Mutating a minibinder against a DUF4625 domain-containing protein

The target is a DUF4625 domain-containing protein from Flavobacteriaceae.

Target sequence: MSMKCEEDAPREGEDADNAGPVITINTPSANAVFYTDGGVDSPDYIVITADATDDSKIDMGSVTVYNDSGMQVEYYEETSSTQNGISIIDIYTSFRTIQPGNYTLEFKFEDILGNSSTVTRNVTCEYSEPSGGTDG

Starting binder: NSEKETRLRNIREEMEHVMKKMAELMRRAKNADEEDKRRIRRLMRRLMELLEMLMEEMAKVLQ

A model of the two together, with the target as the first chain:
Amino acid sequence: MSMKCEEDAPREGEDADNAGPVITINTPSANAVFYTDGGVDSPDYIVITADATDDSKIDMGSVTVYNDSGMQVEYYEETSSTQNGISIIDIYTSFRTIQPGNYTLEFKFEDILGNSSTVTRNVTCEYSEPSGGTDG
Amino acid sequence: NSEKETRLRNIREEMEHVMKKMAELMRRAKNADEEDKRRIRRLMRRLMELLEMLMEEMAKVLQ
């Protein structure tokens, strides 16, 4: 009878520790379409929700919105500096735009060990002509 | 029409996820310490603001 496997402990923990958070984008759906008529009070709100899971506590989450030109047009961040309790770092925000075009939402979550993950989601904002006329 | 249907679908999906998160936060608050309860109240307030915004949008689409 011999004892086995003192030489090579399984590396499952090490591989899991190398991975950043697993991000779930709840809204908007991929390639969702939203509408604007160009007025500042008219665009659909794009509600942006995402969360992440990790073996380590998550202490930062963010979303950055880029327009067609790759220019940042919005940024939202949630952070935690506490060492205790349940990590509640989720993205729950909204975005609206008067400019039709394709937008890229870039989500990033970071754990307390410095591991991070980034995912993207594309949406489209289309022009929708205002209802009603000016006469009358 | 297709635009109205798309807008309603977006709103329903958004409301569903907001409400699911609100329910989750209420469950987590039962066992939370005071600092986590304060964070949960802040997040709950934000979620309620999003829900109100979505209900206003739905009303506009349906009128």

All structures and binding outcomes here are computed predictions, not measurements.

1. Is the E14Q, R41E variant predicted to bind at least as well as the starting binder, our incumbent? Result: Yes, it roughly matches it, and the incumbent stays. On helix 1, glutamine copies glutamate, touching target T27 and V47 and hydrogen bonding to the V47 backbone, so the charge seems dispensable. Binder position 41, on helix 2, makes no lasting contact either way.

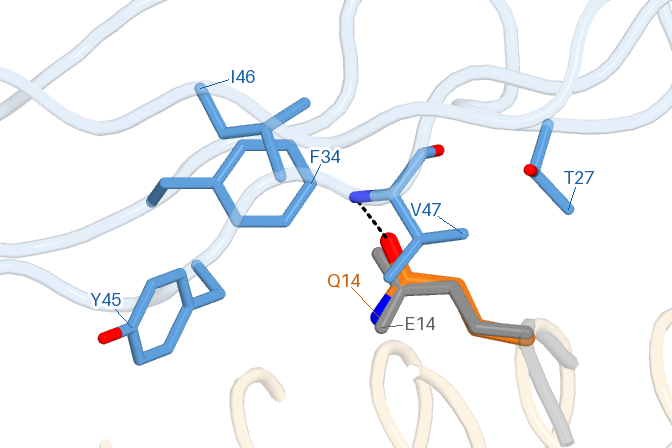
E14Q, with the old side chain gray, the new one orange, and target residues including T27 and V47 blue. Here and below, any dashes link polar atoms that lie close in one sampled model; only those that persist from model to model count as bonds in the text.

2. Should we expect the N10M, R28Q variant to bind better or worse? Result: Far worse, with no reliable placement on the target. Binder N10 had hydrogen bonded to the backbone of target V33, and binder R28 to that of target S87. Methionine cannot replace asparagine's amide, and glutamine is shorter than arginine, so either mutation could be responsible.

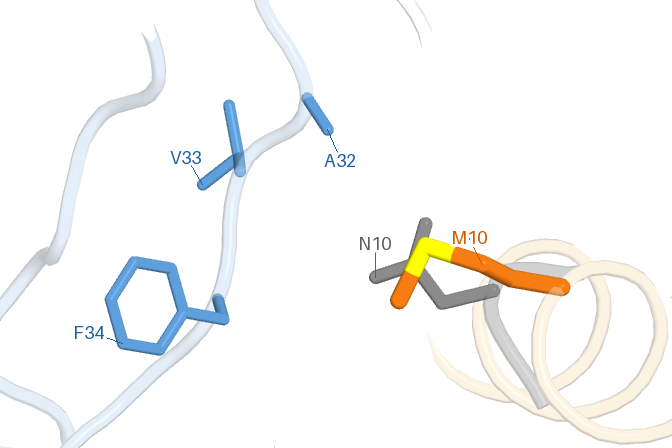
N10M beside target A32, V33 and F34.

3. Is E14Q with H17T neutral for predicted binding? Result: No, it is beneficial, and this variant becomes the incumbent. Q14 keeps glutamate's contacts, and the smaller threonine lies against target N26 and T27 as histidine did. Binder K21 switches its salt bridge from target D90 to D51, and binder L43 meets target Y92. The helices may settle more comfortably, though neither mutation is tested alone.

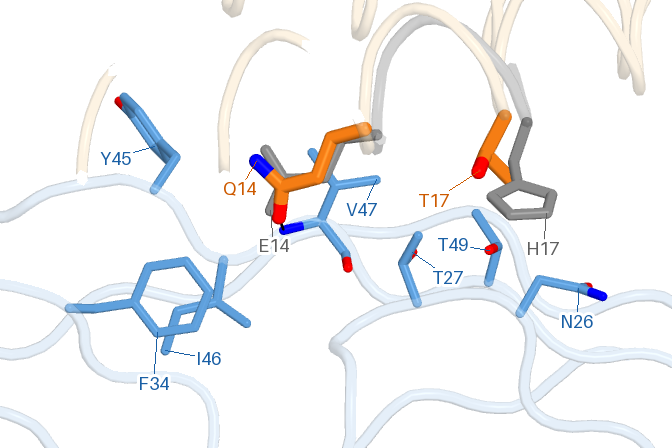
E14Q and H17T near target N26, T27 and V47.

4. If we swap in R7K and L50Q, does the modelled hold change? Result: Yes, it weakens greatly. Lysine preserves the salt bridge to target D44. On helix 2, glutamine trades leucine's contact with target Y92 for a hydrogen bond to the T93 backbone, plausibly poor compensation for nonpolar packing against an aromatic ring.

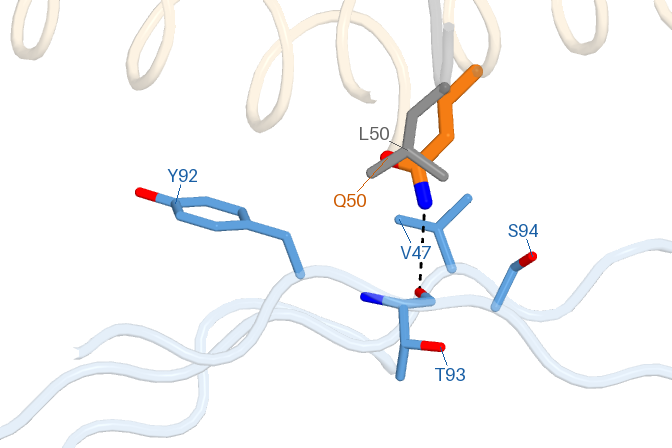
L50Q near target Y92, T93 and S94.

5. Do E3V and E57L leave predicted binding better or worse? Result: Worse. Valine still touches target Y35 but loses the hydrogen bond to S128. Leucine stays against target Y45 and removes a negative charge beside D44, while binder M53 leaves target S94. Any relief from repulsion apparently fails to cover the losses.

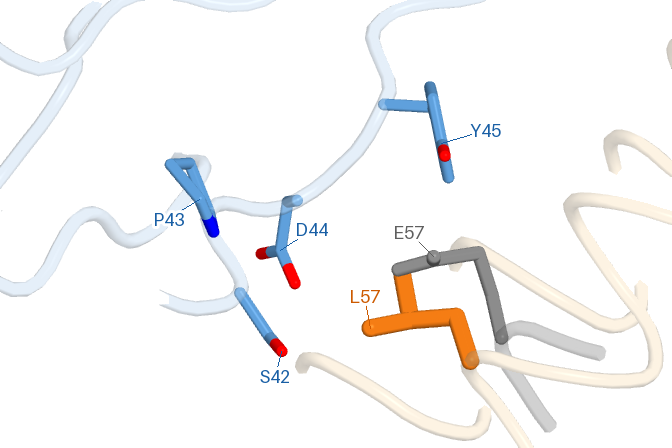
E57L beside target D44 and Y45.

6. Could E3F and D36E give a tighter predicted hold? Result: No, it stays similar, and neither is kept. Phenylalanine rests on target Y35 without bonding to S128, and binder position 36 lets go of target I86 and its backbone. Those hydrogen bonds appear dispensable in this combination.

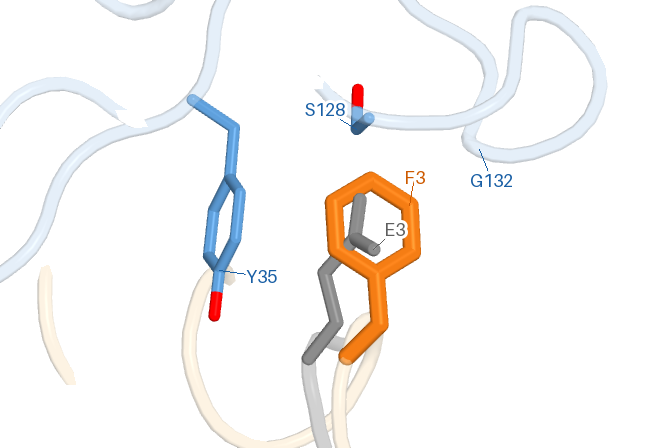
E3F near target Y35 and S128.

7. Does the E3D, Q14F variant reach the incumbent's level of predicted binding? Result: Yes, it draws about level without replacing it. Aspartate retains the contacts with target Y35 and S128. Phenylalanine gives up the backbone hydrogen bond to target V47 but spreads onto P28, F34 and I46, so broader packing may offset the lost bond.

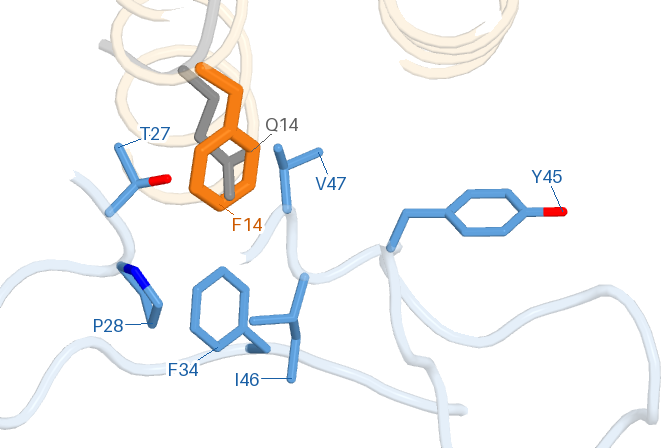
Q14F among target T27, P28, F34, I46 and V47.

8. Before ordering the L47R, L54W variant, should we expect stronger or weaker binding? Result: Much weaker, and no dependable complex emerges. These helix 2 leucines had rested on target Y92 and V47, respectively. A charge at the first site or a bulky ring at the second may disrupt that nonpolar fit.

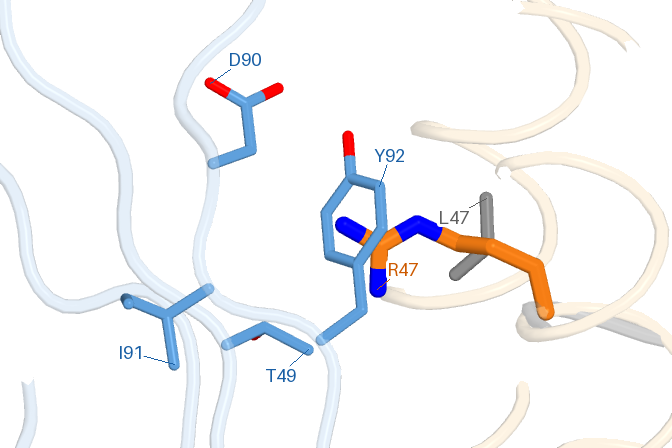
L47R, laid onto the earlier design's pose, near target T49, D90 and Y92.

9. Are Q14L and E57L together neutral in the prediction? Result: No, they are severely detrimental, leaving the binder's position uncertain. Leucine's side chain cannot make Q14's hydrogen bond to target V47, but phenylalanine's was tolerated without it. Leucine's shape, or the mutation beside target Y45, may matter more.

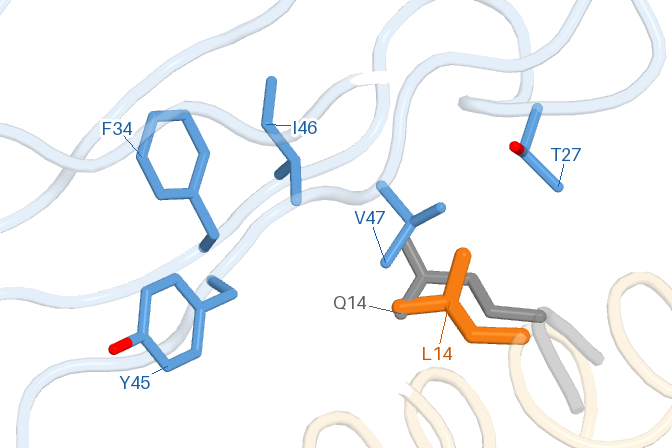
Q14L near target T27, F34 and V47.

10. With Q14E and L25F in place, is the binder expected to hold on differently? Result: Yes, it loses some hold. Glutamate keeps glutamine's contacts, and phenylalanine touches target I88 as leucine did. Binder E35 leaves target T82, and binder K21 regains its salt bridge to target D90, but these shifts offer no clear explanation.

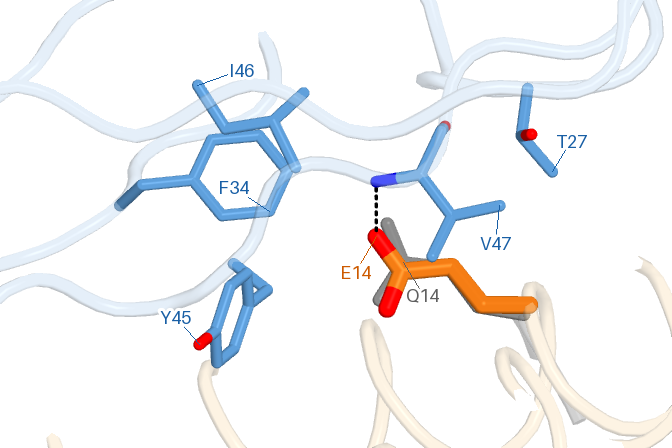
Q14E near target T27 and V47.

11. Where do M19E and D36E leave predicted binding, better or worse? Result: Better, making this variant the incumbent. Neither new glutamate contacts the target steadily, and D36's hold on target I86 is gone. However, binder K21 now lies against target N26, and binder E57 hydrogen bonds to the backbone of target Y45. The benefit seems indirect and cannot be assigned to either mutation.

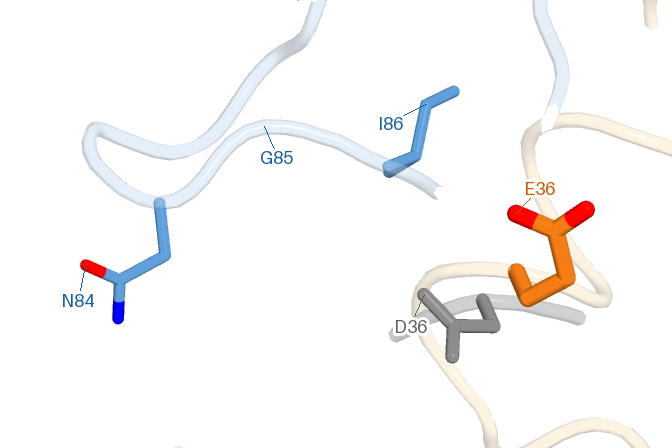
D36E near target N84, G85 and I86.

12. Might T6R and E57L tighten the modelled grip? Result: No, it is far looser, with no trustworthy bound arrangement. A long, charged arginine replaces the compact threonine against target Y35, and leucine replaces the glutamate that bonded to the backbone of target Y45. Either could unsettle this end of the interface.

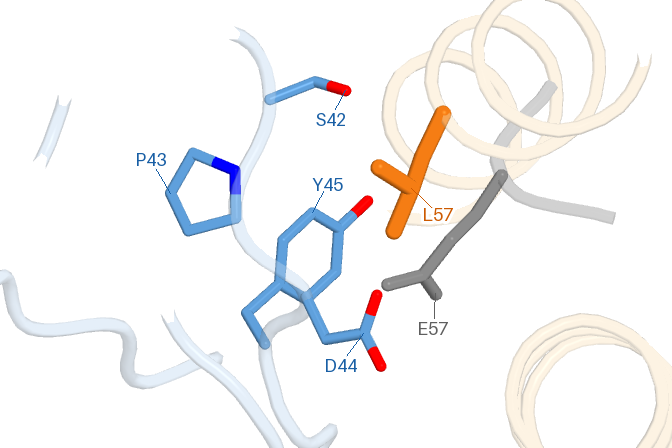
E57L near target P43, D44 and Y45.

13. Is the E13Q, L50N variant predicted to keep up with the incumbent? Result: No, it falls far short. Glutamine turns a glancing contact with target S29 into a hydrogen bond, but asparagine loses target Y92 and only grazes V47, T93 and S94. As with L50Q, a polar side chain seems a poor substitute for leucine.

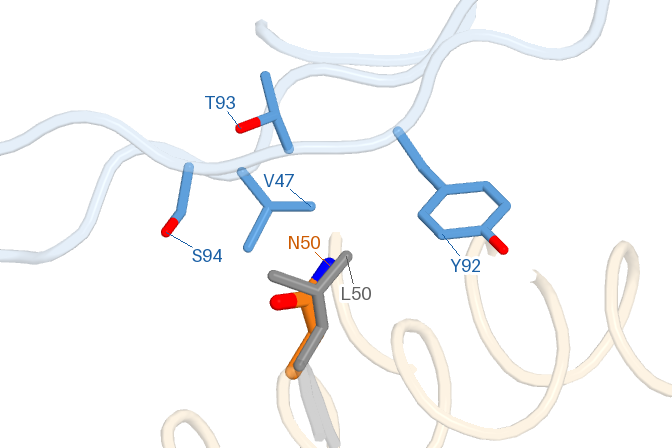
L50N among target V47, Y92, T93 and S94.

14. If we choose the R28M, M53R variant, does predicted binding rise or drop? Result: It drops sharply. M28 keeps contact with target I88 but cannot form arginine's salt bridge to D90. R53 stays on target Y45 but leaves S94, and binder K21 loses target N26. Both the lost charge pairing and the reduced packing could contribute.

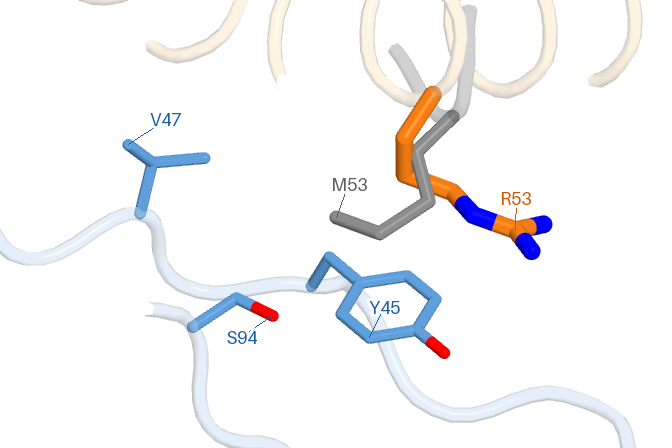
M53R near target Y45, V47 and S94.

15. Is T6R with V18I neutral as far as computed binding goes? Result: No, it is strongly detrimental. Arginine adds a hydrogen bond to target Y35, and isoleucine meets target V47 more fully than valine. Yet binder E3 and R7 lose their packing against target Y35 and D44, respectively. The larger side chains may gain contacts at their neighbours' expense.

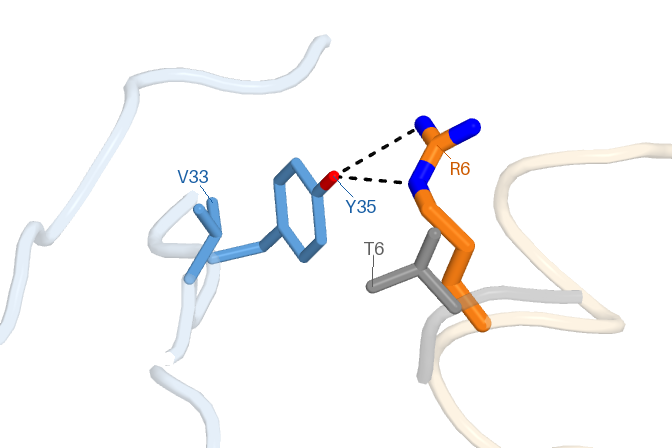
T6R beside target V33 and Y35.

16. Does swapping in E19K and R39Q alter the predicted hold? Result: Not really, so the incumbent stays. Binder position 19 still makes no steady contact after its charge is reversed. Q39 gives up arginine's links to target E78 and T79 but touches I88 and hydrogen bonds to its backbone, apparently an even exchange.

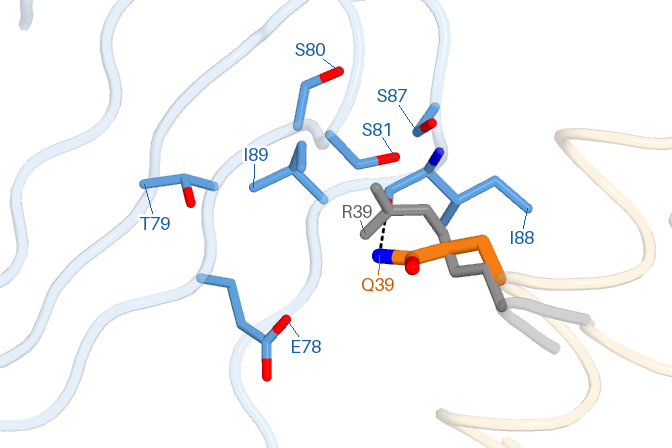
R39Q near target E78, T79 and I88.

17. Do V18I and E57L make expected binding better or worse than the incumbent's? Result: Worse. Isoleucine again rests on target V47, while leucine touches target D44 and Y45 but loses the backbone hydrogen bond. Every variant containing E57L fares poorly, even before that bond appears, suggesting that this site suits a polar residue, although the mutation never occurs alone.

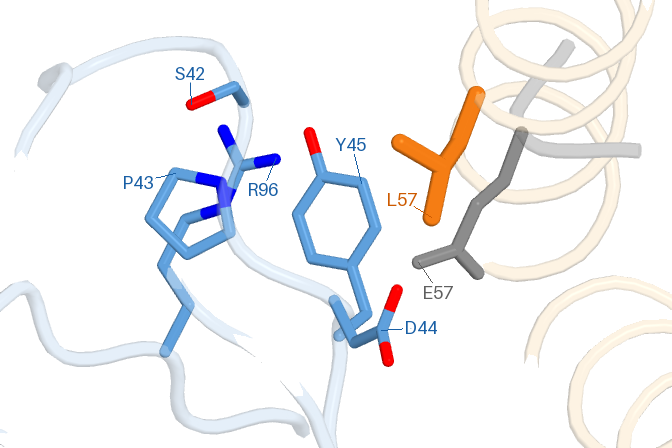
E57L near target D44, Y45 and R96.

The best design is variant 11, carrying E14Q, H17T, M19E and D36E. It is predicted to bind far better than the starting binder, with a confidently modelled interface.

Final binder: NSEKETRLRNIREQMETVEKKMAELMRRAKNADEEEKRRIRRLMRRLMELLEMLMEEMAKVLQ

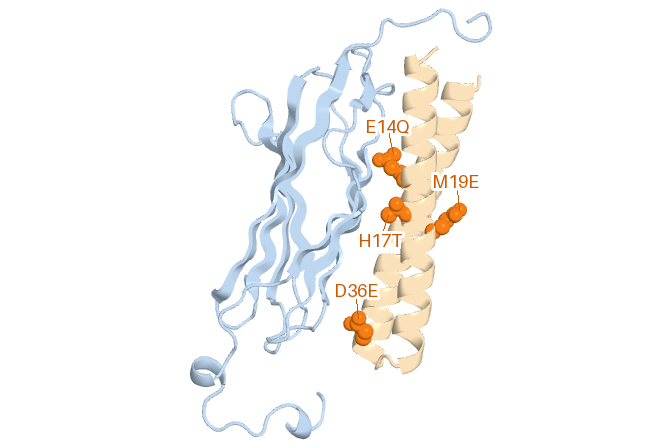
The final complex, with the target pale blue, the binder pale orange, and side chains that differ from the start as orange spheres.

What does this target want? The predictions favor a nonpolar face on helix 2: binder L43, L47 and L50 against target Y92, binder M53 against target Y45 and S94, and binder L54 against target V47. Positive side chains flank it, with binder K21 pairing with target D51, binder R28 with target D90, and binder R39, R42 and R46 with target E78, although glutamine is tolerated at 39.

They also favor polar side chains that reach the target's backbone: binder N10, Q14 and E57 bond to target V33, V47 and Y45, respectively, with phenylalanine a workable alternative at 14. Compact threonines at binder positions 6 and 17 fit against target Y35 and T27, while binder R7 pairs with target D44.

Because the mutations come in pairs, the warnings are inferences. The predictions disfavor binders with polar or bulky replacements on the nonpolar face, arginine at 6, loss of R28, or leucine at 57, even though glutamate there sits beside a like charge.